Researcher: What is the target?

Modeller: A bacterial SulP family sulfate permease, possibly just one domain of it. The site is a patch of strands with neighbouring loops and helix.

Researcher: The binder is a 126-residue nanobody, and both chains are numbered sequentially.

Target: MISESAVAGFRKGGLSAERSEALALPHWNDEDWTQLFRFTTTRKIAAGDALIRRGEPDRTLYFVLQGGLEVITHSEDGLTMGRAALVGPGSALGELAFFDGGPRSASAWAVDDCQVAAMTPDLYSAFEHSAPSLARELLFALGRILAIRLRKSNKKFGV

Starting nanobody: QVQLVESGGGLVQAGGSLRLSCAASGRTDSIYIIGWFRQAPGKEREIVGAIYWSEGPAYYADSVRGRVTISRDYAQNTVYLQMNSLKPEDTAVYYCAALLEIVPGRVRDEDIYNYWGQGTQVTVSS

The predicted pose of the binder on its target:
Amino acid sequence: MISESAVAGFRKGGLSAERSEALALPHWNDEDWTQLFRFTTTRKIAAGDALIRRGEPDRTLYFVLQGGLEVITHSEDGLTMGRAALVGPGSALGELAFFDGGPRSASAWAVDDCQVAAMTPDLYSAFEHSAPSLARELLFALGRILAIRLRKSNKKFGV
Amino acid sequence: QVQLVESGGGLVQAGGSLRLSCAASGRTDSIYIIGWFRQAPGKEREIVGAIYWSEGPAYYADSVRGRVTISRDYAQNTVYLQMNSLKPEDTAVYYCAALLEIVPGRVRDEDIYNYWGQGTQVTVSS
């Protein structure tokens, strides 16, 4: 069960002064966020460990609750690591594979001890059944993140 | 070869602000990350934050989050550490360091940084 402090940390991270690829749902109140996170499982990832590995068939969507992750892009052939970016609390990872079902297009490593909320496609379907209006708003917000990431890079955030 | 020179250190009263500079020269096109580290007397050196050279996002250690900002001046190949609301516990020698190789998940680990500046002293009086 995700704690109230973890939810508050997620929302606070989304409001930070950094240029943010935050999951932007400014009209959601505490109850709306609680409903979303009820359909997730929390995971802790130690600094230096990978959350997402390029090429894996995992479709899980992750919401970053605490800590930061370094997203590493690869060359088109997948053999050379490229430049990286940081993703922190208030944002999401893994949206590309979540949407299109393809293998992970990039890797993500924890740079701090991290906590994430994990939403599988099955958990998303249960969330959608339980709160269809919130689920539609979530999909639009994820689409916004995808669009922002696409404009910043050819393939950088296709995790 | 990359050379790094810190400047802007000094004495400041608690609650004050200070901006440190890290001027990079040499093969600066090879830099992946510039990190800021600090070492207080009798303590191990620790990360303050880091910035990816070609991209904007910066990493900040929890101990300074909300009080510091890292930025880059692309024209001058200089990275800045703006520190606000300074506390006596921020007293330390501050170092910038350059990481040239991608080592996933290790931005906090001083051992992977290839080049280091000489350091600049920051002293925060109560």

Modeller: All structures and effects on binding here are computational predictions, not measurements.

Researcher: Is the Y32F/I33E variant worse at binding than the starting baseline?

Modeller: Yes, it is predicted to be far worse, with no reliable placement. In CDR1, Tyr32 hydrogen-bonds to target Glu70, which Ile33 grazes. Removing the hydroxyl while adding an acid near that glutamate plausibly hurts.

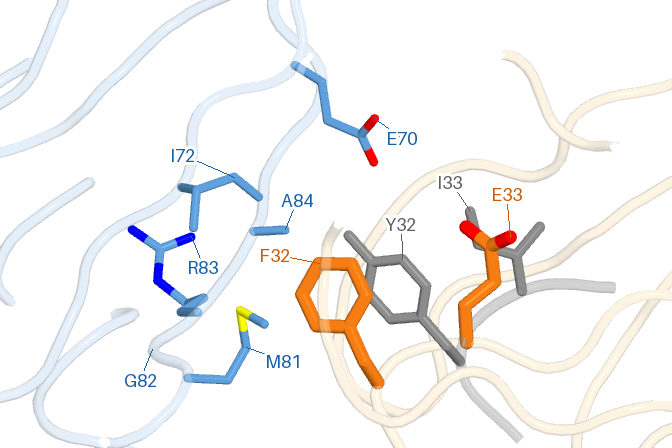
Y32F/I33E near target Glu70 and Ala84, with old side chains gray, new ones orange and target residues blue. Only one of the repeated predictions is pictured each time, with dashes for its possible hydrogen bonds; the text goes by what most predictions agree on, which may be fewer bonds.

Researcher: Is S54L/G105L better, worse or the same?

Modeller: Far worse, by prediction, and its docking is uncertain. CDR2 Ser54 only brushes target Arg83, while the backbone of CDR3 Gly105 hydrogen-bonds to target Glu70. Leucine may fit that close approach poorly.

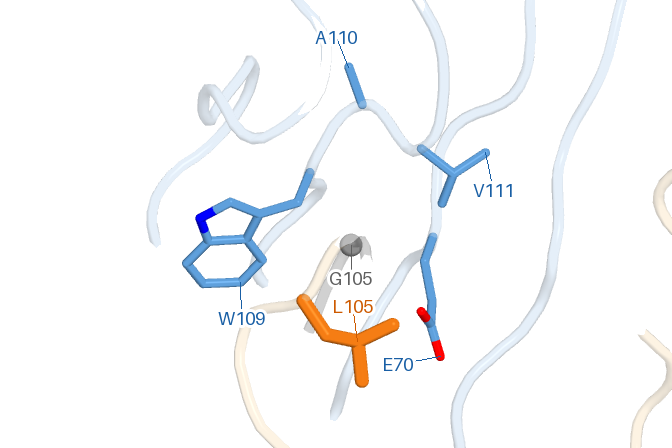
G105L beside target Glu70, Trp109 and Val111.

Researcher: Does Y59K/I102Y make the binder less effective?

Modeller: Yes, much less in the model, which finds no convincing pose. CDR2 Tyr59 lies against target Leu86 and Val111 and hydrogen-bonds to Asp112; CDR3 Ile102 meets target Met81 and Gly82. Either substitution could spoil that packing.

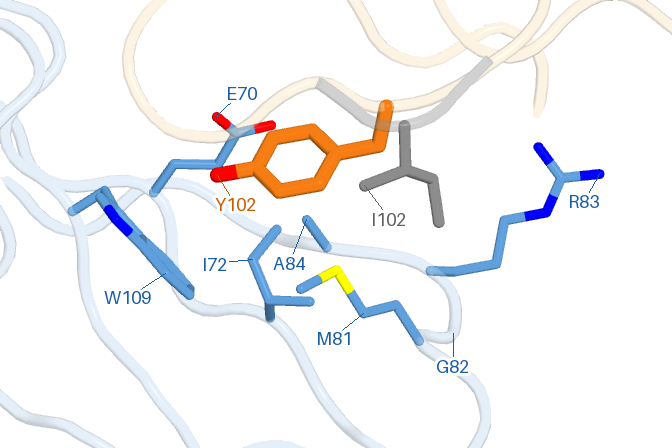
I102Y, overlaid on the earlier pose, near target Met81 and Gly82.

Researcher: What does I31T/I112V do to affinity?

Modeller: It raises predicted affinity, giving a new baseline. Neither CDR1 position 31 nor CDR3 position 112 steadily touches the target before or after, so contacts don't explain the gain.

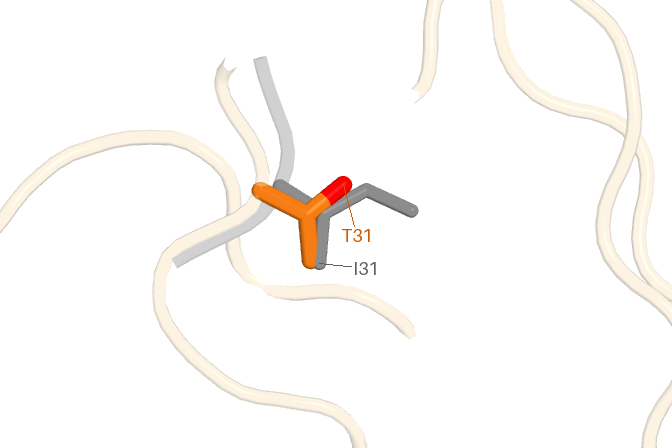
I31T, with the old binder overlaid on the new pose and no target residue near enough to draw.

Researcher: Say what S54E/P57S does to the interaction.

Modeller: It tightens the modelled interaction, and both substitutions are carried forward. In CDR2, Glu54 forms a salt bridge with target Arg83, where serine had no steady contact. Ser57 keeps proline's packing on target Leu86 and adds a hydrogen bond to its backbone. Either new polar contact could be responsible.

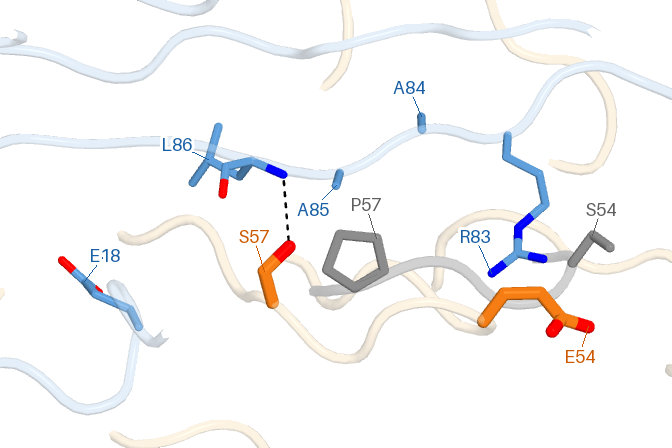
S54E/P57S beside target Arg83, Ala85 and Leu86.

Researcher: What verdict would you give Y32F/Y52E?

Modeller: Unfavourable; predicted binding falls. CDR2 Tyr52 hydrogen-bonds to target Glu70 and covers Ala84, Ala85 and Leu86, whereas glutamate merely skims this patch, probably too polar for it. Binder position 32 loses only a faint touch, but binder Glu55 loses its salt bridge to target Lys152.

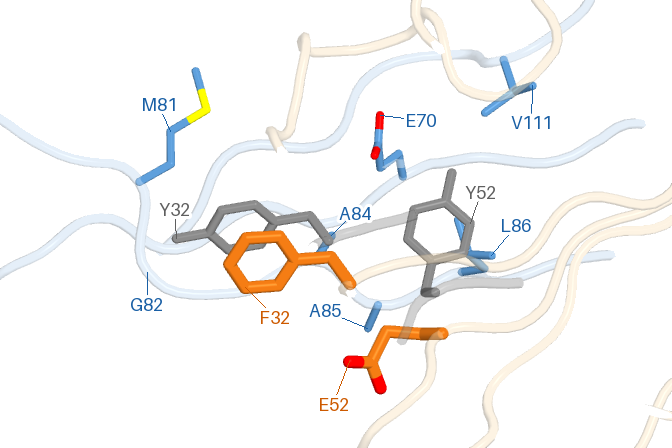
Y32F/Y52E near target Glu70, Ala84 and Leu86.

Researcher: Is S57W/L100G worse than the baseline?

Modeller: Yes, it is predicted to be worse. Binder Trp57 reaches target Glu18 and Glu21 but gives up serine's hydrogen bond to the Leu86 backbone, and binder Glu54 loses its salt bridge. The added packing apparently doesn't compensate. CDR3 position 100 has no steady contact either way, though glycine could loosen the loop.

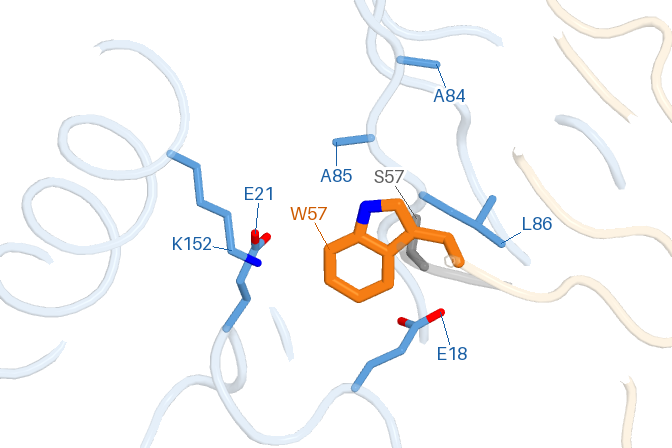
S57W among target Glu18, Glu21 and Leu86.

Researcher: Is Y52F/P104L better, worse or the same?

Modeller: Far worse, as computed. Binder Phe52 keeps tyrosine's packing but cannot hydrogen-bond to target Glu70, and binder Glu54 again loses its bridge. In CDR3, Leu104 touches target Ile72 and Trp109 just as proline does, so proline's rigidity may be what is missed.

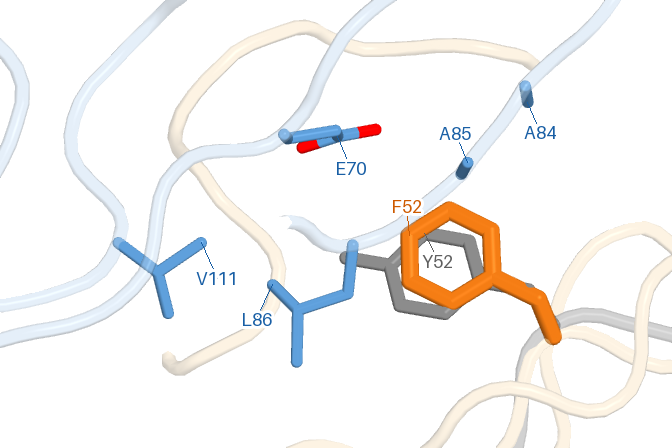
Y52F against target Glu70, Ala85 and Leu86.

Researcher: Does E54Q/I102K make the binder less effective?

Modeller: Yes, the predicted loss is large. Binder Gln54 trades the salt bridge to target Arg83 for contact with Phe157. Binder Lys102 hydrogen-bonds to the target backbone at Met81 and Gly82 but abandons isoleucine's packing on Ile72 and Ala84. That spot may prefer a nonpolar group.

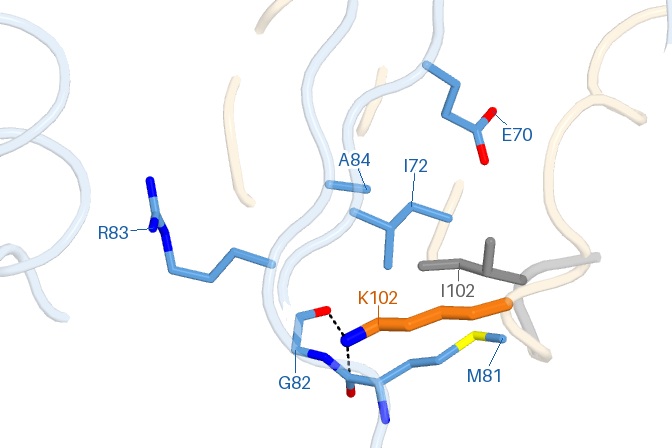
I102K near target Ile72, Met81 and Gly82.

Researcher: What does Y52R/E55D do to affinity?

Modeller: It reduces the expected affinity. Binder Arg52 hydrogen-bonds to the backbone of target Ala84, but loses tyrosine's packing and brings positive charge near target Lys156. In CDR2, Asp55 seems too short to maintain glutamate's salt bridge with target Lys152.

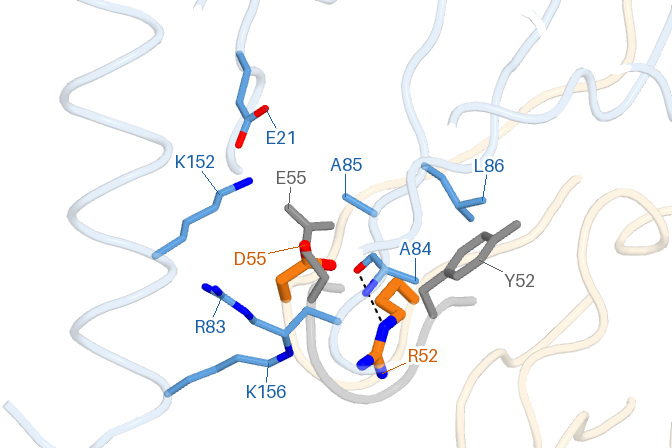
Y52R/E55D near target Ala84, Lys152 and Lys156.

Researcher: Say what Y32L/G105L does to the interaction.

Modeller: It greatly loosens the modelled interaction. Binder position 32 grazes target Gly82 either way. Binder Leu105 keeps the backbone bond to target Glu70 and adds packing on Gly48, Trp109, Ala110 and Val111. Yet binder Tyr59 loses its bond to target Asp112, and binder Val107 leaves target Val111, suggesting that the bulk displaces neighbouring contacts.

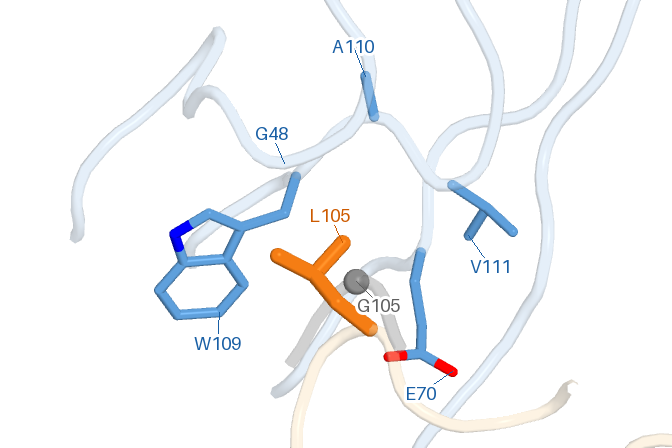
G105L among target Gly48, Glu70, Trp109 and Val111.

Researcher: What is your verdict on E55Q/S57W?

Modeller: Unfavourable; computed binding drops. Uncharged Gln55 in the binder loses the salt bridge to target Lys152, and Trp57 hardly reaches target Leu86, forfeiting serine's hydrogen bond. Binder Tyr59 also leaves that leucine, so CDR2 seems less well seated.

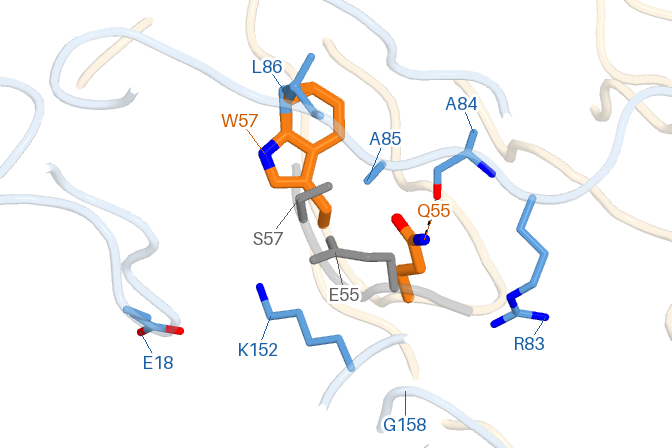
E55Q/S57W near target Ala84, Leu86 and Lys152.

Researcher: Is Y52F/Y59E worse than the baseline?

Modeller: Yes, it is predicted to be far worse, without a trustworthy pose. The binder loses the hydroxyls that bond to target Glu70 and Asp112. Glu59 also replaces a ring lying on target Leu86 and Val111 with an acid that Asp112 would probably repel.

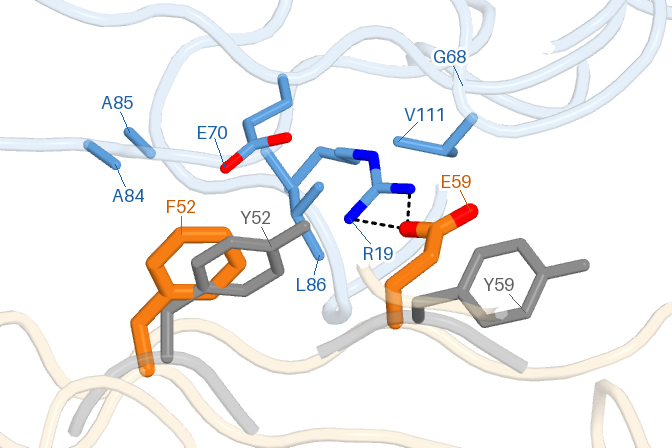
Y52F/Y59E near target Glu70, Leu86 and Val111.

Researcher: Is S57R/R108G better, worse or the same?

Modeller: Far worse in the prediction, with no dependable placement. Arginine may be too large for binder Ser57's spot against target Leu86. CDR3 Arg108 hydrogen-bonds to the backbone of target Val111 and lies against Asp112, and glycine removes that side chain entirely.

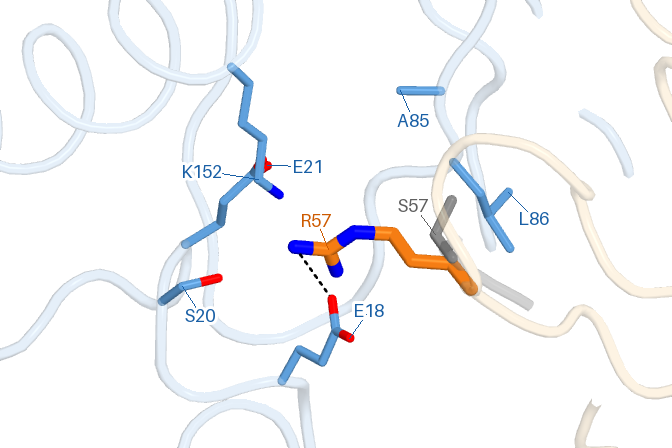
S57R near target Glu18, Glu21 and Leu86.

Researcher: Does I102K/G105W make the binder less effective?

Modeller: Yes, far less by computation, and the pose is unresolved. CDR3 gains a charge where isoleucine packs on target Ile72 and Ala84, and a large ring where glycine approaches target Glu70. Either could unseat the loop.

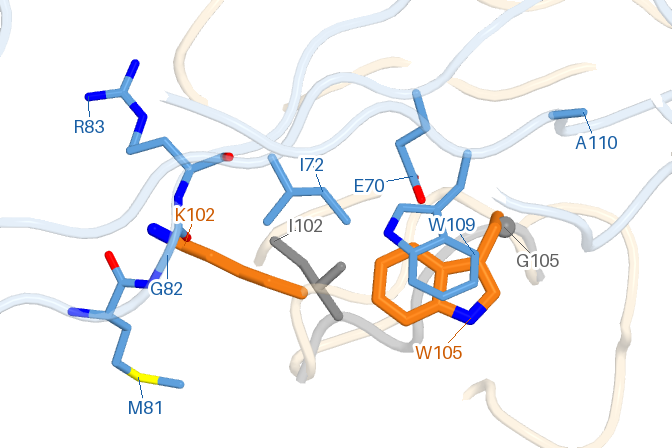
I102K/G105W, overlaid on the earlier pose, near target Glu70, Ile72 and Trp109.

Researcher: What does G105M/R108Y do to affinity?

Modeller: It sharply reduces predicted affinity. Binder Met105 keeps the backbone bond to target Glu70 and packs around Trp109, much as leucine does, and again binder Tyr59 loses its bond to target Asp112. Binder Tyr108 only brushes target Val111, losing arginine's hydrogen bond. Extra packing at 105 seems no replacement for those bonds.

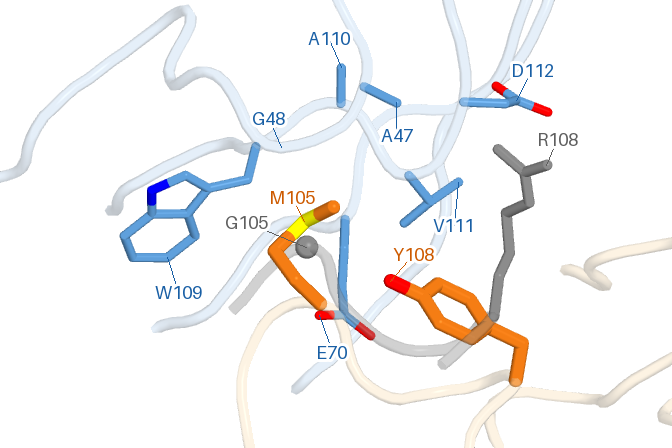
G105M/R108Y beside target Trp109, Val111 and Asp112.

Researcher: Say what E55R/L100F does to the interaction.

Modeller: It loosens it greatly in the model. Binder Arg55 packs on target Ala84 and Ala85, but turns the salt bridge with Lys152 into a meeting of positive charges, a likely cost. Binder Phe100, like leucine, has no steady target contact.

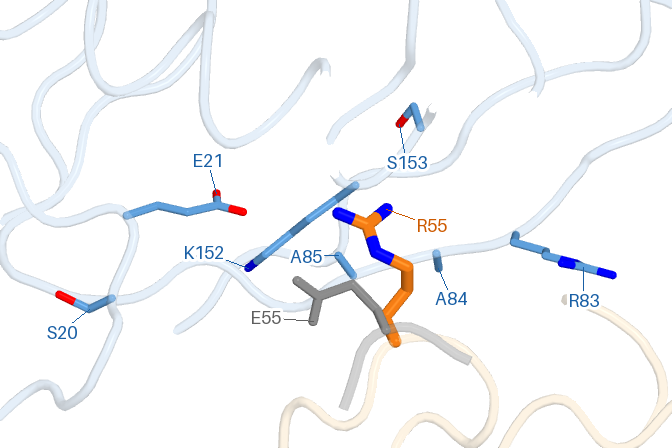
E55R near target Glu21, Ala85 and Lys152.

Researcher: What verdict would you give I33V/Y52V?

Modeller: Favourable; predicted binding rises, and it becomes the baseline. Binder Val33 loses a faint touch on target Glu70. Binder Val52 gives up tyrosine's hydrogen bond to Glu70 but still packs on target Ala85 and Leu86, so that bond is dispensable here. Binder Tyr59 gains packing on target Gly68 and Asp112, and framework Arg65 reaches target Pro89. Smaller side chains may let the surfaces settle together, though those gains also appear with Y32F/Y52E and cannot be the whole explanation.

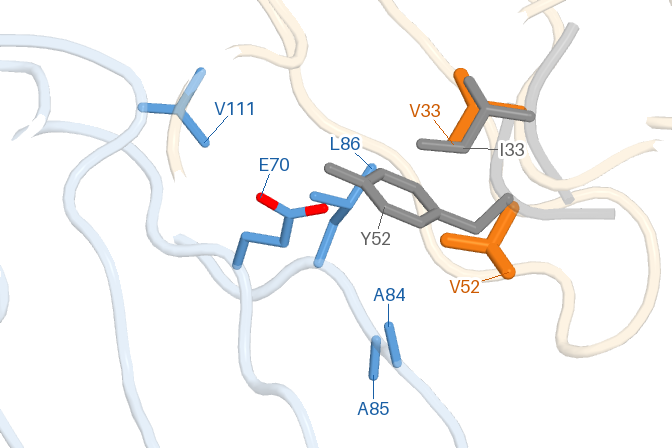
I33V/Y52V near target Glu70, Ala85 and Leu86.

Researcher: Which design is best overall?

Modeller: That one, carrying I31T/I33V/Y52V/S54E/P57S/I112V. It is predicted to bind far better than the start, with a confidently modelled interface.

Final nanobody: QVQLVESGGGLVQAGGSLRLSCAASGRTDSTYVIGWFRQAPGKEREIVGAIVWEEGSAYYADSVRGRVTISRDYAQNTVYLQMNSLKPEDTAVYYCAALLEIVPGRVRDEDVYNYWGQGTQVTVSS

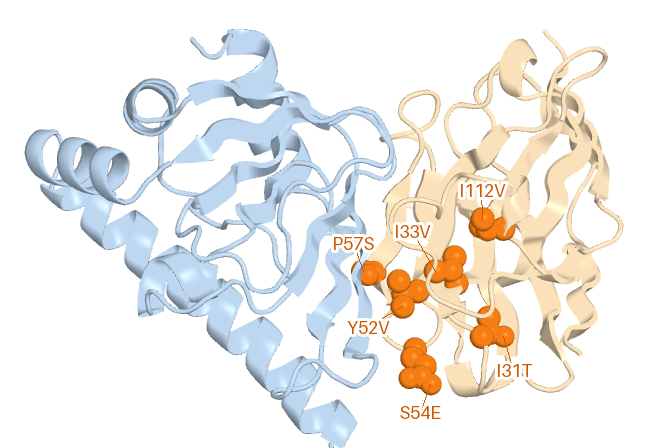
The final complex, target pale blue and binder pale orange, with side chains that differ from the start as orange spheres.

Researcher: What does this target want from a binder?

Modeller: Substitutions came in pairs, so individual preferences are inferences. In CDR2, the predictions favour compact, nonpolar Val52 on target Ala85 and Leu86, small Ser57 bonding to the Leu86 backbone, and Tyr59 spanning Leu86, Val111 and Asp112. They also favour glutamates at binder positions 54 and 55, which in the final model pair with target Lys156 and Lys152.

In CDR3, they favour Ile102 on target Ile72 and Met81, Pro104 on Ile72 and Trp109, Val107 on Val111, and Arg108 against Val111 and Asp112. Target Glu70 takes hydrogen bonds from the binder's Gly105 backbone and, in the final model, from Tyr32.

They disfavour any of the bulky side chains tried at binder positions 57 and 105, charge at 52, 59 or 102, and shortening, neutralising or reversing the acid at 55.